# Side-chain replacements in a minibinder against a Gfa-like protein

The target is a Gfa-like protein from *Hyphomicrobium*, and the sequence used here may represent a single domain of it. Its binding site spans several strands, part of a helix and neighbouring loops, including a proline-rich C-terminal stretch.

Target sequence: MADIFASGGCLCGAVTFTVAAPPTVMSQCCCTDCQHISGAGHLSIARFKRGDLEVSGQPKTHSMKADSGNAMTRYFCPDCGSRLFSETTGRPGIIGIVAGAFDDNSWFKPDMVIFKSSQPVWDITSCDVPGYETMPPPT

Starting binder sequence: SQEELLAMEDWTIVMDEIAEEHIAIAQSKIIRLENNPNRSPKQRAKLVRLQALLRELEGFRDMWKARIEELRAARAA

Backbone model:
């Protein structure tokens, strides 16, 4: 039997997933691109090793490509539009899963808030964690 | 310890991934603006800001990639 840390899916149930282990990093990103992607003041996302993810159903993809061949790919349910996962071609072993896609997301505790310089005044993010104007420096 | 070094490496790899995601978006937007021969003054200003952002993100990515190599070398020692 496979161990399961958490499960979730899209609004309509056509795409579901499980993850076998806890996320490596959890973050809230306030940049304007993440606002456009989420439709909110920030994107709340947990990042997992891709090998821990198992998907049922057929999510659809959309990619944004640069001349270098690097691409950011988002996965969503074609039946209901729910956004689920994201990854890049430069780091194929990492998958981001939007926190709202999980059935029980009470374990979601952001490690940081990034791109706070773009945070809308009406938005609230976690206030008891490190916040950065853009990204954290290496430690 | 080896466990601590591995946990630091895993965290750093995710930071690199976050930078790569933002780089891909910025590069895509820059290409779209560069391919528009009728750029307005506002679009030209946006292009300059995106190019500056891209350089900053590439700096973060390069630092994260160098850190990953440091952590891997430390685990191998």

The binder has 77 residues. Its first helix supplies most of the interface, while its second meets the target's C-terminal stretch. All structures and binding effects described here are computed predictions, and none has been measured. Each mutant is made from, and compared with, the best design so far, called the reference.

## Ile31→Val

Ile31, in the binder's first helix, rests against the target loop residue Asp67. With valine in its place, the mutant comes out about level in the prediction, and the starting design remains the reference. The shorter side chain has no persistent partner on the target, which suggests that the original contact contributes little.

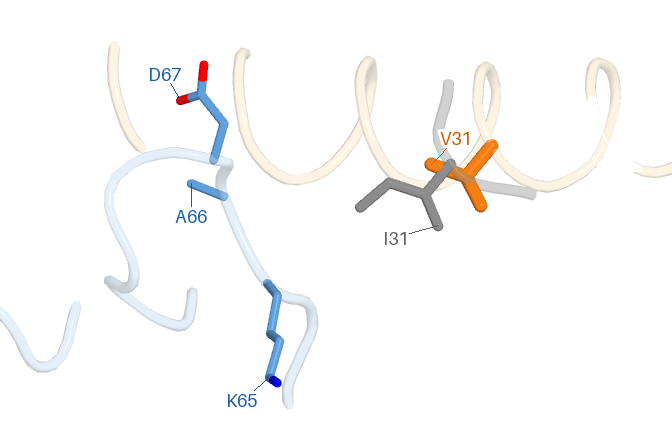
Ile31→Val beside target Lys65, Ala66 and Asp67, with the old side chain in gray, the new one in orange and target residues in blue. Only one of the repeated predictions is pictured each time, with dashes for its possible hydrogen bonds; a bond that most other predictions lack is treated as absent in the text.

## Ile25→Met

Ile25 of the first helix lies against target Asp33 and Met64. The modelled interface improves with methionine, and this mutant becomes the reference.

Met25 keeps the same partners. Elsewhere, binder Trp11 reaches target Asp111, binder Arg67 meets target Pro138, and binder Met15 trades target Val25 for Pro136. A flexible, unbranched side chain may fit this surface more easily than β-branched isoleucine, and it is generally better suited to a helix.

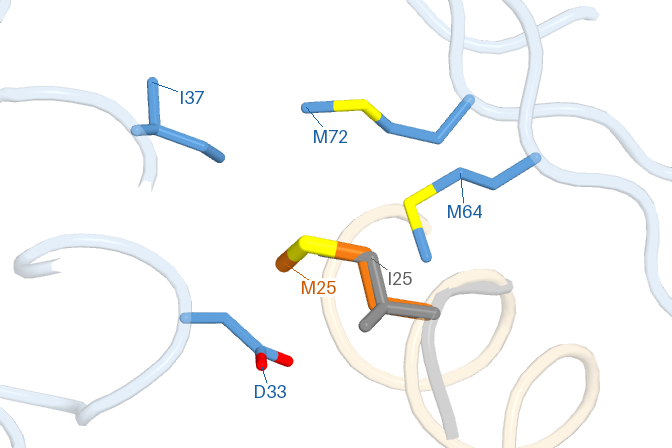
Ile25→Met with target Asp33, Ile37, Met64 and Met72.

## Val14→Leu

Binder Val14, in the first helix, sits against the target strand residues Thr24, Val25 and Arg47. The leucine mutant is far less likely to bind, by the model, and valine stays. The mutant binder cannot be placed reliably on the target, so its contacts are unknown. One plausible explanation is that this spot has no room for a longer side chain.

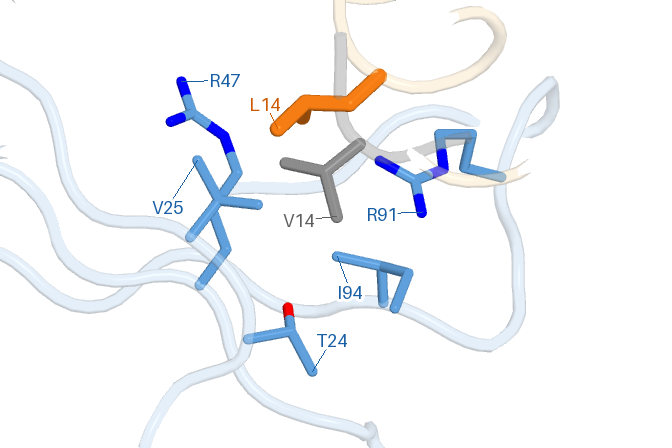
Val14→Leu among target Thr24, Val25, Arg47, Arg91 and Ile94.

## Glu17→Ala

Glu17, midway along the first helix, hydrogen-bonds to the side chain and backbone of target Thr88 and also touches target Arg91 and Ile94. Alanine comes out ahead in the prediction and is carried forward with Met25.

Ala17 loses the hydrogen bonds but still meets Arg91 and Ile94, while binder Val14 gains target Ile94 and binder Glu20 gains target Thr88. The lost bonds may not have repaid the cost of partly burying a charge, and a small, helix-favoring residue may let its neighbours settle closer.

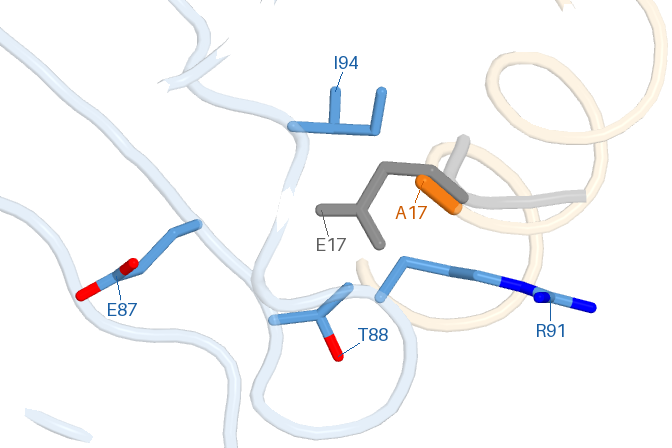
Glu17→Ala facing target Glu87, Thr88, Arg91 and Ile94.

## Leu57→Val

Leu57, in the binder's second helix, only grazes target Phe115 and Met135. Replacing it with valine leaves the modelled interface about as good as before, so the reference stands. Val57 is similarly peripheral. Binder Phe60 picks up target Pro137, and binder Trp64 exchanges that proline for target Met135, apparently with little net effect.

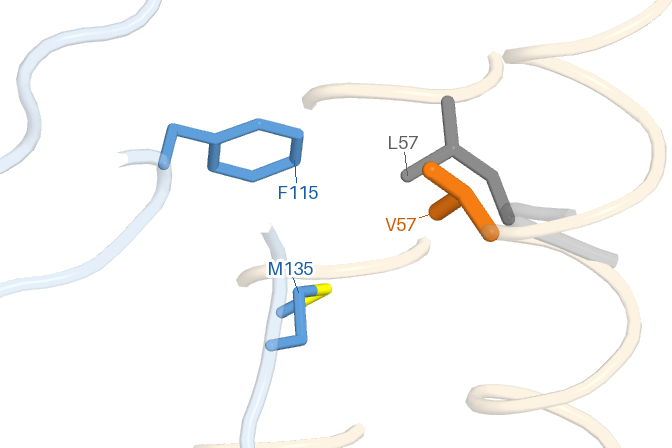
Leu57→Val near target Phe115 and Met135.

## Ile13→Leu

Ile13 of the first helix contacts target Arg91 and Ile94. With its isomer leucine, the design is about as likely to bind, by the model, and isoleucine is retained. Leu13 keeps Arg91 but loses Ile94, so the latter contact seems dispensable from this position.

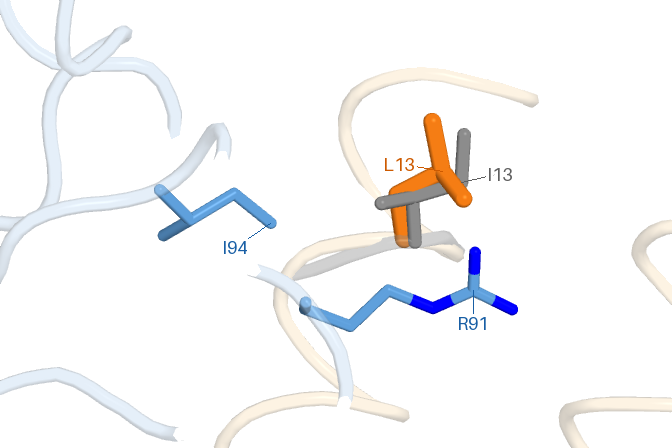
Ile13→Leu alongside target Arg91 and Ile94.

## His22→Phe

Binder His22, in the first helix, leans on the target loop residue Phe115. The phenylalanine mutant falls behind in the prediction and is set aside.

Phe22 keeps that partner and adds target Cys29, Cys31 and Ile114, so the contacts alone do not explain the result. The larger, nonpolar ring may crowd this cysteine-rich patch, or the site may prefer the polarity of histidine.

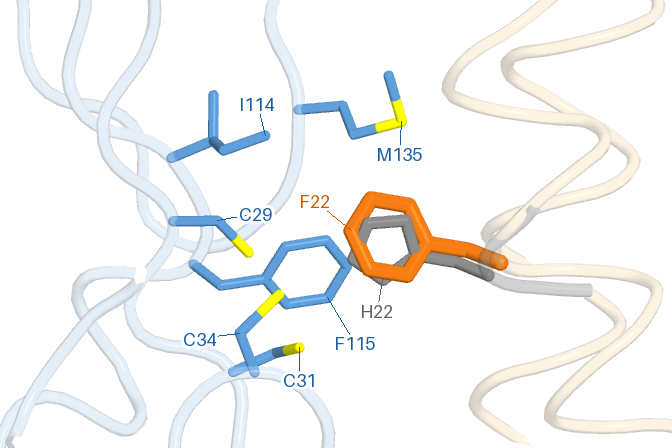
His22→Phe with target Cys29, Cys31, Cys34, Ile114, Phe115 and Met135.

## Met15→Arg

In the reference, Met15 of the first helix nestles against target Met112 and Pro136. The modelled interface deteriorates sharply with arginine, and methionine is kept.

Arg15 reaches the same residues, but binder Phe60 loses target Pro136 and binder Arg67 loses target Pro138. The likely problem is a charged group placed among nonpolar partners, which may also unsettle the target's C-terminal stretch against the second helix.

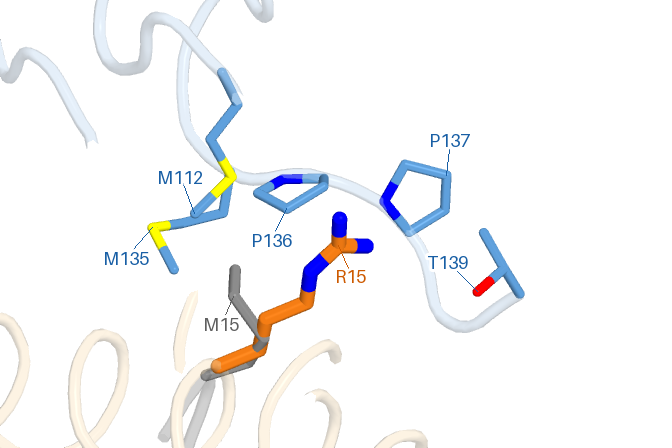
Met15→Arg near target Met112, Met135, Pro136, Pro137 and Thr139.

## Trp64→Met

Trp64, in the binder's second helix, lies along target Pro136, Pro137 and Pro138. Methionine comes out neither ahead nor behind in the prediction, leaving the reference unchanged.

The new side chain touches only Pro138. Binder Ala19 loses target Met135, binder Arg67 loses target Pro138 and its hydrogen bond to the target Thr139 backbone, and binder Glu20 gains target Gly90. Broad coverage of the prolines thus appears unnecessary.

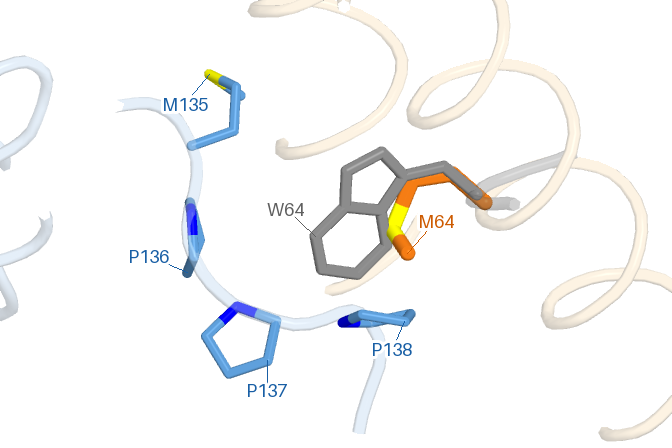
Trp64→Met beside target Met135, Pro136, Pro137 and Pro138.

## Ala17→Tyr

Ala17 of the first helix presents its methyl group to target Arg91 and Ile94. By the model, a tyrosine here makes the design much less likely to bind, so alanine remains.

Tyr17 adds target Arg47, Glu87 and Thr88, and further contacts form elsewhere, including a hydrogen bond from binder Trp64 to the target Pro136 backbone. However, binder Ile13 loses target Ile94, and binder Glu20 loses target Asn70 and Thr88. The bulky ring probably acts as a wedge where the helix needs to lie close.

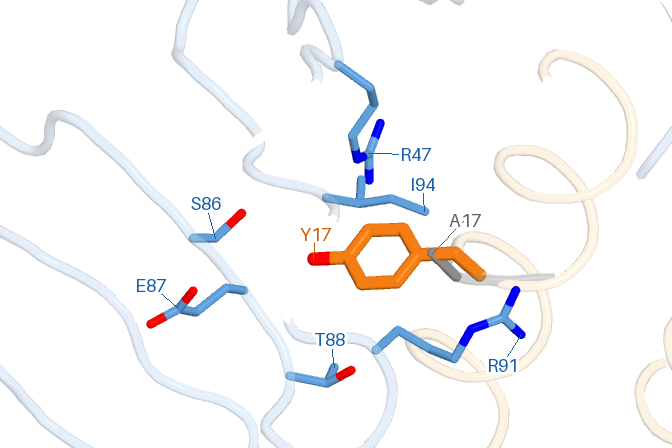
Ala17→Tyr among target Arg47, Ser86, Glu87, Thr88, Arg91 and Ile94.

## Met25→Val

In the current reference, Met25 of the first helix touches target Asp33, Met64 and Met72. Valine comes out behind in the prediction and is not adopted. Its partners are the same, so their identity does not account for the difference. Since isoleucine also trails methionine, shorter, β-branched side chains may fill the space less well or destabilize the helix.

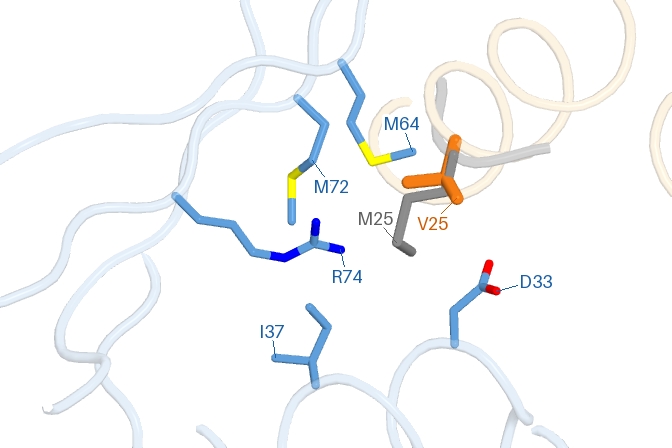
Met25→Val with target Asp33, Ile37, Met64, Met72 and Arg74.

## His22→Trp

Binder His22, the first-helix neighbour of target Phe115, is here replaced by tryptophan. The modelled interface deteriorates greatly, and histidine stays.

Trp22 spreads across target Cys29, Cys31, Ile114, Phe115 and Met135, while binder Phe60 loses target Pro136. The penalty grows with ring size from phenylalanine to tryptophan, which suggests that the added contacts reflect crowding.

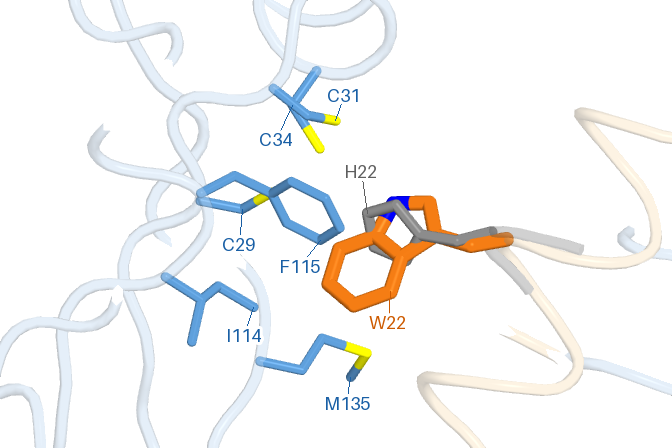
His22→Trp beside target Cys29, Cys31, Cys34, Ile114, Phe115 and Met135.

## Trp64→Tyr

Trp64 of the second helix covers the target's run of prolines, Pro136 to Pro138. The tyrosine mutant is more likely to bind, by the model, and becomes the reference, retaining Ala17 and Met25.

Tyr64 touches target Met135 and Pro138 and hydrogen-bonds to the target Pro136 backbone. Binder Trp11 moves from target Asp111 to Pro136 and Thr139, binder Met15 regains target Val25, and binder Ala19 loses target Met135. A ring with a well-placed hydroxyl may anchor this stretch better than either tryptophan or methionine.

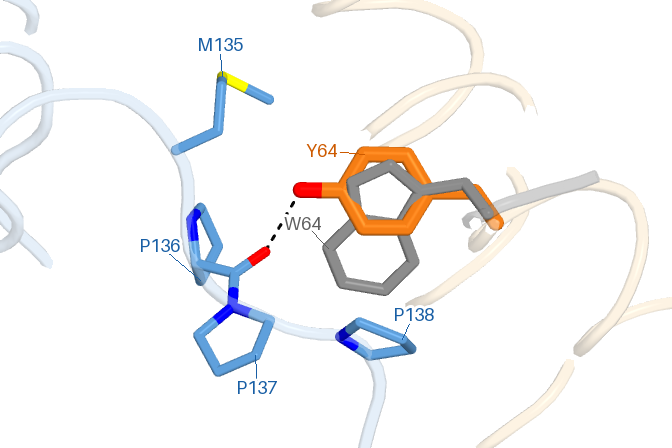
Trp64→Tyr along target Met135, Pro136, Pro137 and Pro138.

## Glu20→Ala

Glu20, in the first helix, hydrogen-bonds to target Asn70 and rests on target Thr88. The prediction puts alanine roughly level with the reference, which keeps its glutamate.

Ala20 retains only Thr88. Binder Glu21 gains a hydrogen bond to target Ser86, which may offset the lost one. Around target Arg91, binder Ile13 loses contact and binder Arg61 replaces binder Lys65 as a nearby positive charge.

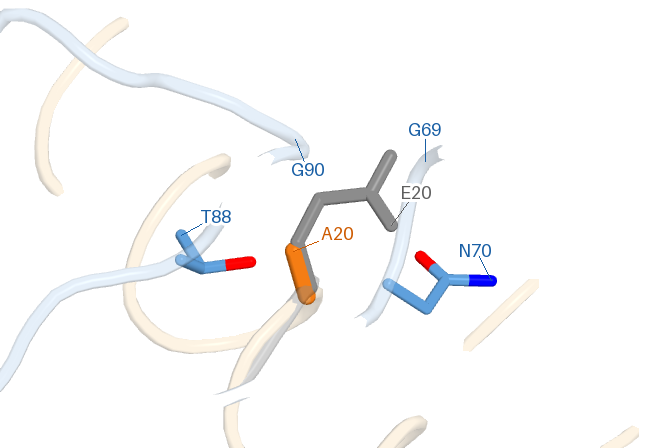
Glu20→Ala near target Gly69, Asn70, Thr88 and Gly90.

## Glu21→Arg

Glu21 of the first helix forms a salt bridge with target Arg47 and lies against target Met72 and Thr88. Reversing its charge makes the design less likely to bind, by the model, and the replacement is dropped.

Arg21 still meets Met72 and Thr88 and adds a hydrogen bond to target Ser86, but it sets a positive charge beside Arg47. Exchanging attraction for repulsion probably outweighs the new bond.

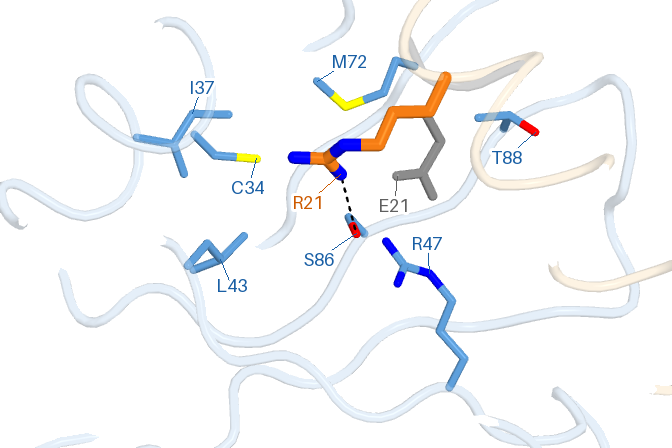
Glu21→Arg with target residues including Arg47, Met72, Ser86 and Thr88.

## Glu56→Lys

Glu56, in the second helix, touches and hydrogen-bonds to target Thr134. The modelled interface holds about steady with lysine, and the reference is kept. Lys56 stays against Thr134 without the hydrogen bond, and binder Asp16 no longer sits as snugly against target Arg91. Beside a neutral partner, the sign of the charge seems to matter little.

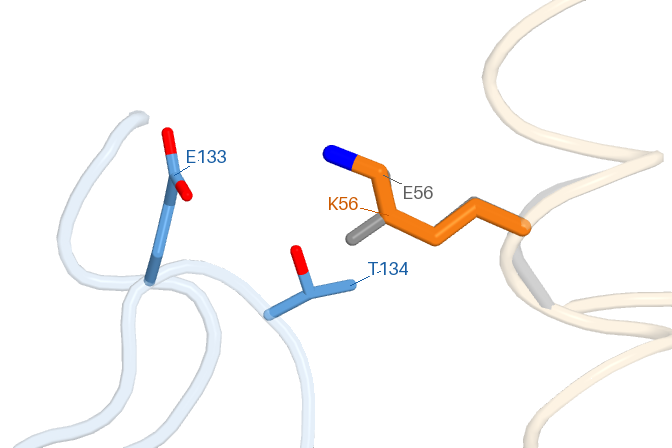
Glu56→Lys next to target Glu133 and Thr134.

## The resulting design and the target's preferences

The best design of the series carries Glu17→Ala + Ile25→Met + Trp64→Tyr. It comes out far ahead of the starting design in the prediction, and its interface is modelled with confidence.

Final binder sequence: SQEELLAMEDWTIVMDAIAEEHIAMAQSKIIRLENNPNRSPKQRAKLVRLQALLRELEGFRDMYKARIEELRAARAA

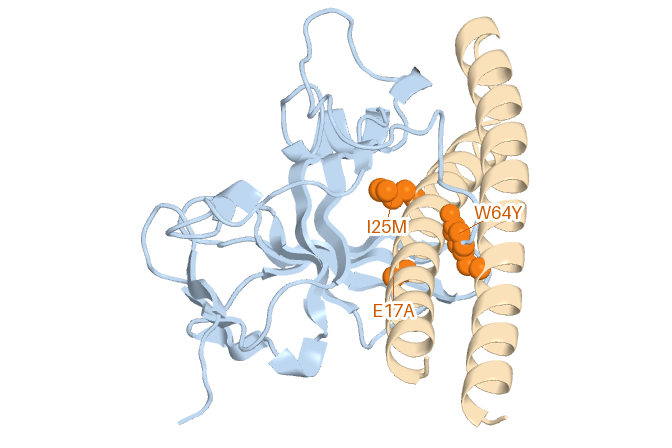
The whole final complex, with the target in pale blue, the binder in pale orange and the side chains that differ from the start as orange spheres.

The predictions favor a first helix whose side chains match the space available. On the binder, that means a compact valine at 14, a small alanine at 17, histidine in preference to a larger ring at 22, and a flexible, unbranched methionine at 25. They also favor matched chemistry: a nonpolar methionine at 15 against target Met112 and Pro136, and an acidic residue at 21 opposite target Arg47. On the second helix, tyrosine at 64 does best of the residues tried, combining ring contacts with a hydrogen bond to the target backbone.

Binder positions 13, 20, 31, 56 and 57 each tolerate the replacement tested. The changes to avoid, by the model, are extra bulk at 14, 17 or 22, β-branching at 25, and positive charge at 15 or 21, even when the new side chain touches more of the target.